The target is a bacterial type-4 uracil-DNA glycosylase, a repair enzyme that removes uracil from DNA. The site is a largely helical surface with hydrophobic side chains bordered by charged ones, and a 67-residue minibinder lies against it with two helices.

Target sequence: MIEIENILRNELNTGEKELIYDPVVSQVSRDSHAELNELEKSIQGCSLCKLHTHRTNLVFGDGNPNAELMFIGEGPGADEDFQGKPFVGRAGKLLDRIIAAMGFDRKDVYIGNIVKCRPPDNRTPEADEILACSPVIFKQIKIIKPKVICCLGLPAAQTILKTNQPMKSLRGKFFNFGGIKVLPTYHPAYVLRNPNIARPLVWEDVQKIMDLFGKKKQ

Starting binder sequence: QSPAERYAELAKLKRELIRIILDLISRWTAVEEAKDKDPALAADYKRQIANYLAQYMAPNTEMILLQ

Co-folded model of the target and the binder:
């Protein structure tokens, strides 16, 4: 509760200046690579929520700054925290196999998380942590301008879609987010724990994304 | 409605929601610090805070996308 209060008081005090629309900024065409670099630099040393106290590295995201397909997960695990890169552990290796099976290279997509710092013991991010950190993923979406977002797991799906619906109600359906198609599915870590149930469902879901991009099922 | 007009409308709504949430947090804090705590009232304030936080996310997100 104290962390939420501090975040909102800071937003109210600082945001009064940032609540002024600047049409020059909004109309400037900028290189997505440069804009992502500026955003990443701007959050170095971030302490807006309690997750910063235990992180080794801030895990900003990685991939093609002009990607048409983004994957958005929950938050960094131990391997991601150590390396400073998203989805590089066991769940990340499964995601790599899924991306390859979809007919994409990892370098051609963009991968990120709704929180940028590892939660202790890999717990689910708390509401105040998501409140503080989720503006970063929304700025990344604005910069990258993807055609499709694949949300990996419930916290990512609920954050992006601004809903409390369960994954069963959300997965495998396309939702509209400001003209962007959003498809929720199970997180690769959940697939690793429940392969017989979740693996076929994730494959069913991501094939719908493949159809939009004209990819062959091989 | 112009992008500037929409942004100003969202900024006003966001400020109002922040002020409501901060008032509810103050009330919740007062209940939590009271000698005779009322757990039901504290839980009700927490529920209201969560509801207004969810409402806050929509204008906050749209403002990011407009800018």
């Amino acid at each position: 509760m104290i962390e939420i209060e501090n975040i909102l008081r800071n937003e109210l005090n600082t945001g009064e200046k940032e609540l002024i629309y600047d049409p020059v900024v909004s109309q400037v065409s900028r290189d997505s690579h440069a804009e992502l670099n500026e955003l990443e630099k701007s959050i170095q040393g971030c302490s807006l929520c309690k997750l910063h106290t235990h992180r080794t590295n801030l895990v900003f995201g990685d991939g093609n700054p002009n990607a048409e397909l983004m994957f958005i997960g929950e938050g960094p695990g131990a391997d991601e925290d150590f390396q400073g890169k998203p989805f590089v552990g066991r769940a990340g290796k499964l995601l790599d196999r899924i991306i390859a099976a979809m007919g994409f290279d990892r370098k051609d997509v963009y991968i990120g998380n709704i929180v940028k710092c590892r939660p202790p013991d890999n717990r689910t991010p708390e509401a105040d942590e998501i409140l503080a950190c989720s503006p970063v993923i929304f700025k990344q979406i604005k910069i990258i301008k993807p055609k499709v977002i694949c949300c990996l797991g419930l916290p990512a799906a609920q954050t992006i879609l601004k809903t409390n619906q369960p994954m069963k109600s959300l997965r495998g359906k396309f939702f509209n987010f400001g003209g962007i198609k959003v498809l929720p599915t199970y997180h690769p870590a959940y697939v690793l724990r429940n392969p017989n149930i979740a693996r076929p469902l994730v494959w069913e879901d991501v094939q719908k994304i493949m159809d939009l991009f004209g990819k062959k099922k091989q | 409605q112009s992008p500037a007009e929409r942004y100003a409308e969202l900024a006003k709504l966001k400020r109002e929601l922040i002020r409501i949430i901060l008032d509810l947090i103050s009330r919740w804090t007062a209940v939590e610090e009271a000698k005779d705590k009322d757990p039901a009232l504290a839980a009700d304030y927490k529920r209201q805070i969560a509801n207004y936080l969810a409402q806050y996310m929509a204008p906050n997100t749209e403002m990011i996308l407009l800018q």

All structures and binding effects described here are computed, and none has been measured.

At the start, binder helix 1 runs along target M1, E5, L8, E11, L12, L19 and Y21, while helix 2 also reaches target L131, P135, F138, K162 and F177. Each trial edits the parent sequence, meaning the best design so far, and is compared with it.

Problem 1. Binder N60, in helix 2, only grazes target E11 and P135. Is N60->Y bad news for predicted binding?

Solution. Yes, it is bad news, and the parent sequence stays. The variant cannot be placed reliably on the target, so its contacts are unknown. An aromatic ring may be too bulky here.

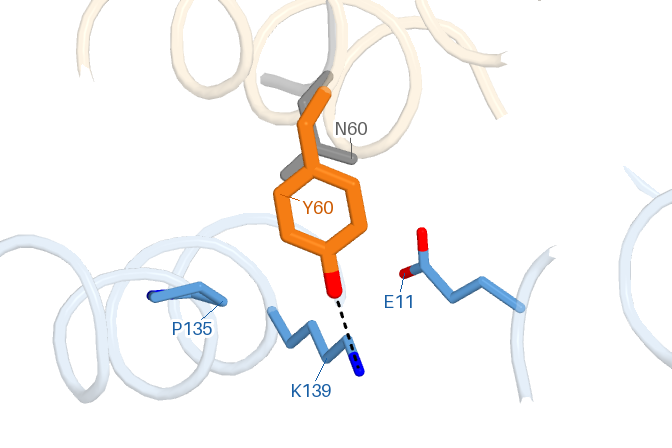
N60->Y near target E11, P135 and K139, with the old side chain gray, the new one orange and target residues blue. Dashes in these pictures mark polar contacts in a single prediction; the text counts only contacts that most of the models share.

Problem 2. Binder K14, in helix 1, forms a salt bridge with target E11. Rate K14->R: does it help, hurt or do neither?

Solution. It hurts predicted binding, so K14 stays. No dependable complex emerges. Arginine keeps the positive charge, which suggests that lysine's reach or smaller tip also matters.

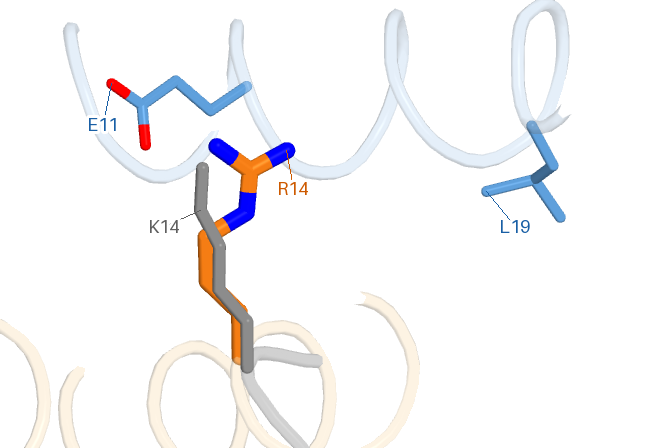
K14->R beside target E11 and L19.

Problem 3. In binder helix 2, K46 rests on target M1, and T61 on target F138 and F177. Is K46->M + T61->F likely to make the binder stickier?

Solution. No, it is predicted to be less sticky, and both edits are dropped. The binder's placement becomes uncertain. Phenylalanine might crowd the target's aromatic rings, but either edit could be responsible.

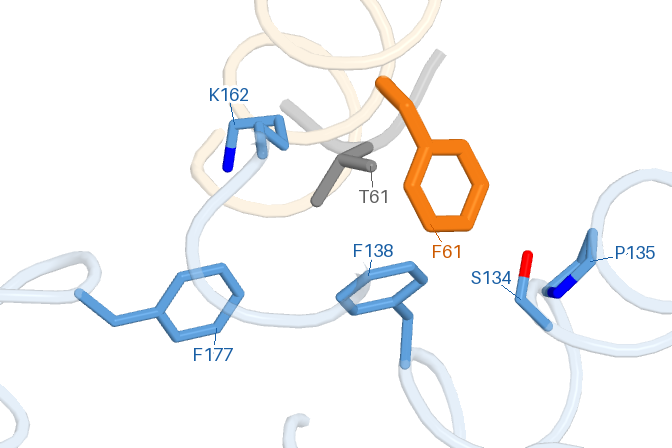
T61->F, overlaid on the parent pose, with target S134, P135, F138, K162 and F177.

Problem 4. Binder R19, in helix 1, lies against target L12, and binder K46 against target M1. Explain how R19->Y + K46->E changes binding.

Solution. It boosts predicted binding, and the variant becomes the parent sequence. Y19 and E46 keep the same partners, while binder L22 loses contact with target L8. Tyrosine may cover the leucine better than arginine does, but the contacts do not explain the gain, and neither edit can be credited alone.

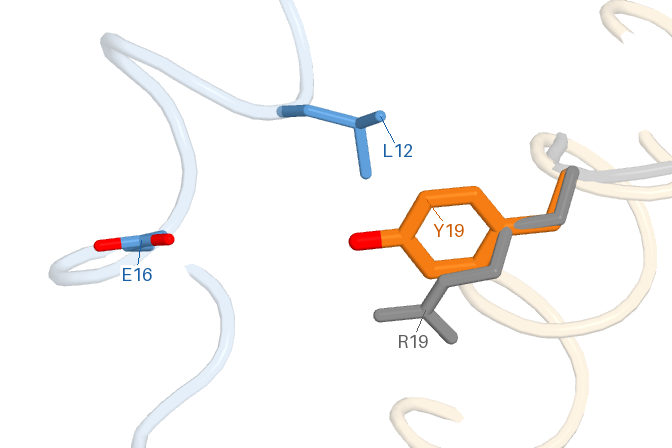
R19->Y beside target L12 and E16.

Problem 5. Binder A54, in helix 2, has no lasting contact with the target. Classify the effect of A54->M on predicted affinity: enhancing, neutral or detrimental?

Solution. Enhancing, so M54 joins the parent sequence. It settles against target loop residues K162 and T163. The long, flexible side chain probably reaches their nonpolar carbons across a gap that alanine cannot span.

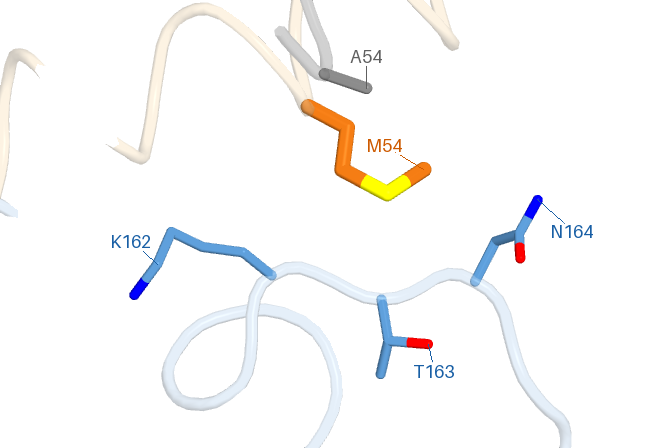
A54->M with target K162, T163 and N164.

Problem 6. Binder K12, in helix 1, does not consistently touch the target. Would the binder bind better or worse after K12->R?

Solution. Much worse, the prediction says, and K12 is kept. The variant has no trustworthy bound arrangement. The charge is unchanged, and the contacts offer no explanation.

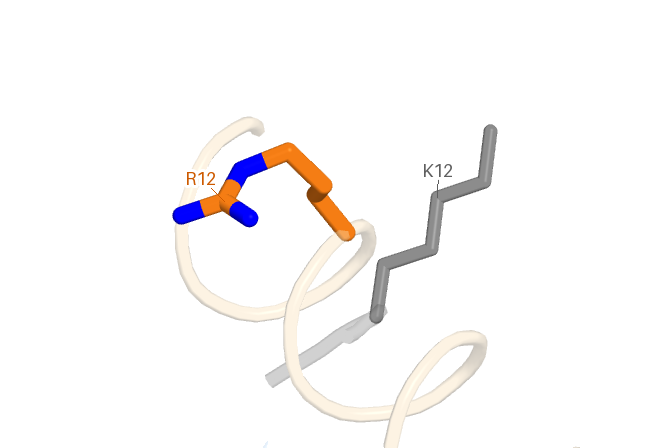
K12->R, overlaid on the parent pose, with no target residue close enough to draw.

Problem 7. In binder helix 2, N60 brushes target P135, and L66 lightly touches target Y21 and S26. May I ask whether N60->D + L66->S is bad news for binding?

Solution. Yes, it is very bad news for predicted binding, and the parent sequence stands. The new contacts cannot be established. A charge beside proline or the loss of leucine's hydrophobic bulk could be costly, but the trial does not separate them.

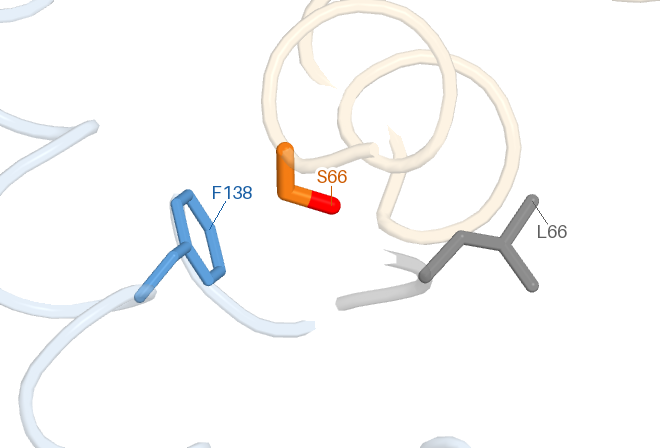
L66->S, overlaid on the parent pose, with target F138.

Problem 8. Binder E46 touches target M1, while binder I64, in helix 2, nestles among target P135, F138 and K139. Rate E46->K + I64->F: helpful, hurtful or neutral?

Solution. It hurts predicted binding badly, and neither edit is kept. No reliable placement is found. Since the starting design accommodates K46, an oversized ring at 64 is a plausible cause, though the charge reversal may contribute.

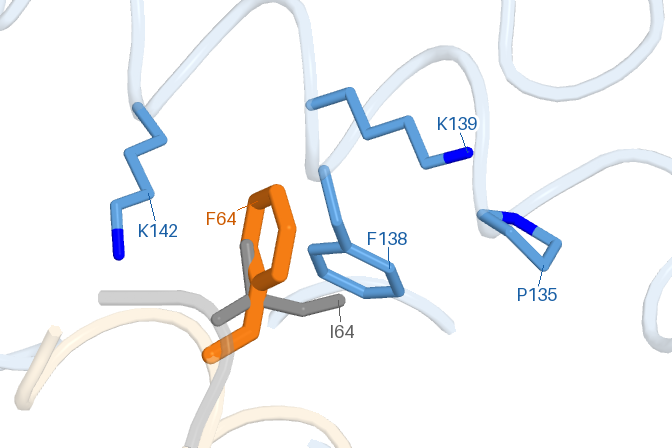
I64->F among target P135, F138, K139 and K142.

Problem 9. Binder R15, in helix 1, lies across target L12 and L19, and binder L66 skims target Y21 and S26. Is R15->K + L66->F likely to make the binder stickier?

Solution. No, it is expected to be far less sticky, so the parent sequence remains. The modelled complex is too uncertain to read. Lysine may cover the leucines less fully, or phenylalanine may fit poorly at the helix end.

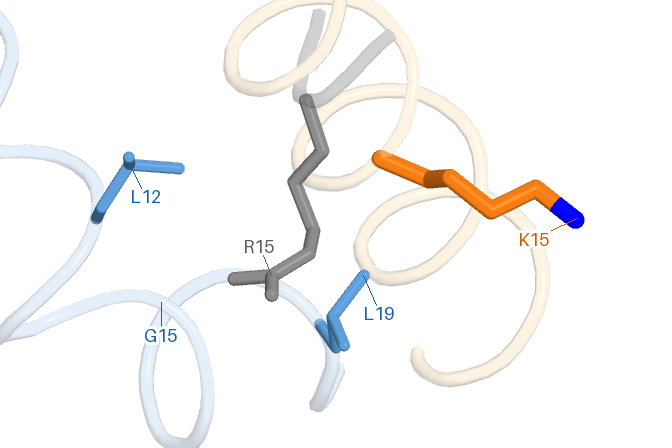
R15->K, overlaid on the parent pose, with target L12, G15 and L19.

Problem 10. Binder T61 meets target F138 and F177, and binder I64 meets target P135, F138 and K139. Explain briefly how T61->M + I64->F changes binding.

Solution. It sharply erodes predicted binding, and both edits are discarded. The binder takes up no convincing position. Two larger side chains may overfill the space around target F138. I64->F appears in both this loss and trial 8, but is never isolated.

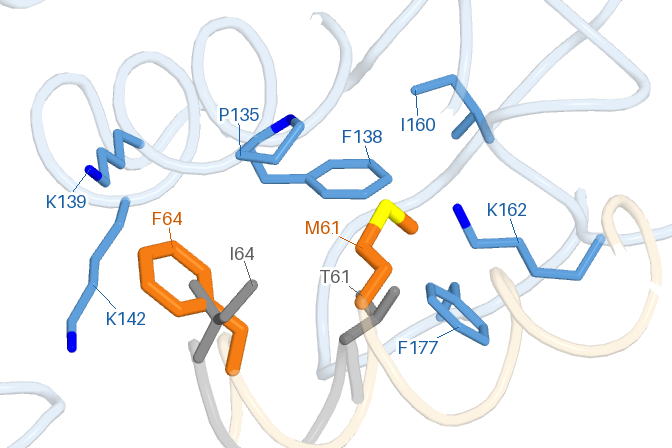
T61->M + I64->F with target P135, F138, K139, K162 and F177.

Problem 11. Binder M54 leans on target K162 and T163. Classify the effect of M54->H on computed affinity: enhancing, neutral or detrimental?

Solution. Detrimental, so M54 stays. Histidine keeps target T163 but loses K162, and binder R15 parts from target L19. The rigid, more polar ring probably follows the lysine's carbon chain less well than methionine does.

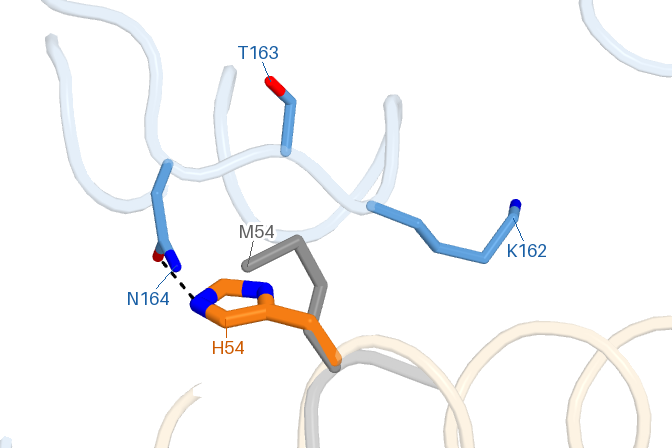
M54->H beside target K162, T163 and N164.

Problem 12. With binder M54 still against target K162 and T163, would the binder bind better or worse after M54->D?

Solution. Far worse, by prediction, and the edit is dropped. No bound structure can be trusted. Although aspartate could in principle pair with lysine, the result suggests that nonpolar reach matters more here than opposite charge.

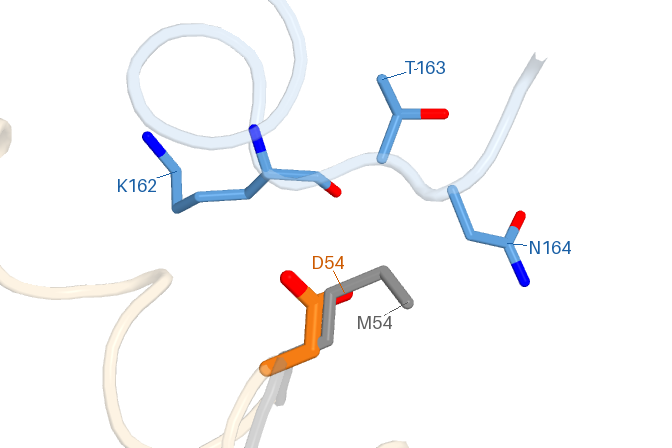
M54->D, overlaid on the parent pose, with target K162, T163 and N164.

Problem 13. Binder L53, in helix 2, sits against target I4 and L131. Is L53->Y bad news for binding?

Solution. Yes, predicted binding falls steeply, and L53 is retained. The variant's contacts are unresolved. Tyrosine's larger ring and polar hydroxyl probably suit this aliphatic patch poorly.

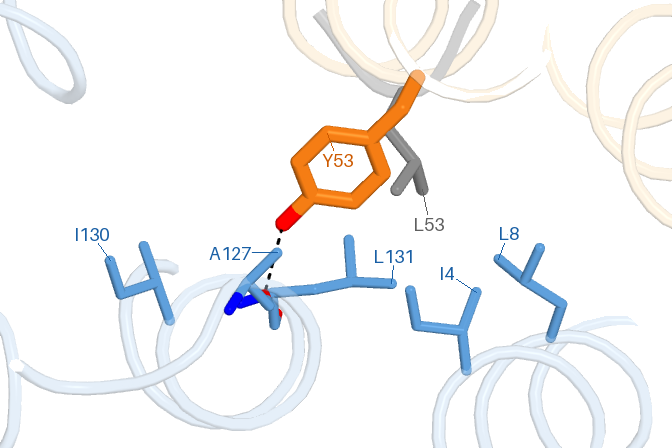
L53->Y among target I4, L8, A127, I130 and L131.

Problem 14. In binder helix 1, I21 contacts target L8, and W28 contacts target M1. Rate I21->L + W28->I: does it help, hurt or do neither?

Solution. It hurts greatly in the prediction, leaving the parent sequence unchanged. Where the variant sits is unclear. Losing tryptophan's broad face may uncover the methionine, and altered branching at 21 may also disturb the fit.

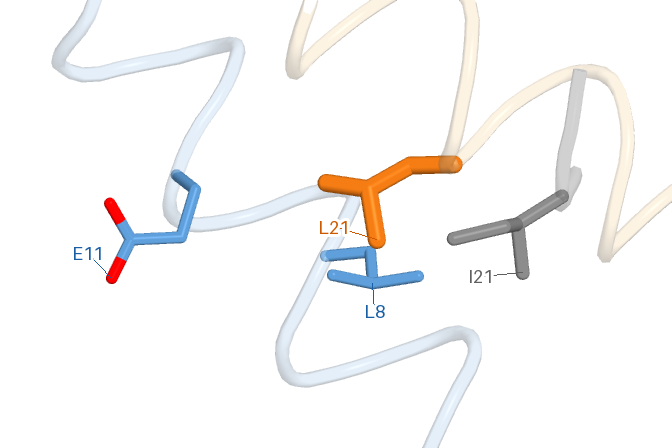
I21->L, overlaid on the parent pose, with target L8 and E11.

Problem 15. Binder N60 makes only glancing contact with target P135. Is N60->V likely to make the binder stickier?

Solution. Yes, it is predicted to be stickier, and V60 is carried forward. Valine has no persistent target contact itself, but neighboring binder T61 now presses against target K162 and hydrogen-bonds to it. The benefit may be indirect, with a compact, uncharged residue letting this stretch seat better.

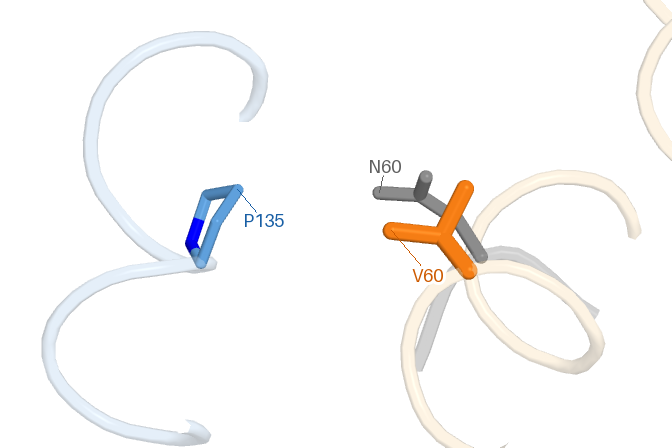
N60->V near target P135.

The best design overall carries R19->Y + K46->E + A54->M + N60->V. It has a confidently modelled interface and is predicted to bind far better than the start.

Final binder sequence: QSPAERYAELAKLKRELIYIILDLISRWTAVEEAKDKDPALAADYERQIANYLMQYMAPVTEMILLQ

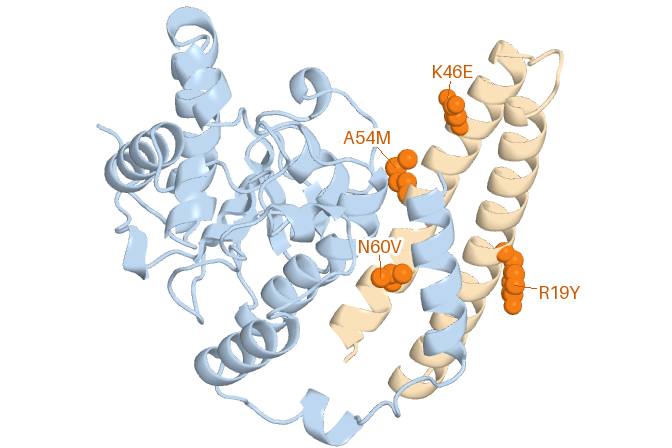
The whole final complex, with the target pale blue, the binder pale orange and the side chains that differ from the start as orange spheres.

Against this target, the predictions favor hydrophobic side chains of closely matched size. Binder I18, I21, L53 and Y56 cover the patch formed by target I4, L8, L12 and L131, binder W28 covers target M1, and binder T61 and I64 meet target F138. Polar anchors link binder K14 to target E11, binder T61 to target K162, and the backbone of the binder's C-terminal end to target S26 and K142.

The predictions also favor a long, flexible, nonpolar side chain at binder position 54, a compact nonpolar one at 60, and Y19 with E46 as a pair. They disfavor tyrosine at 53 or 60, histidine or aspartate at 54, and even the conservative swap of lysine for arginine at 12 or 14. Larger residues at 61 and 64 also look unfavorable, though that evidence comes only from combined edits.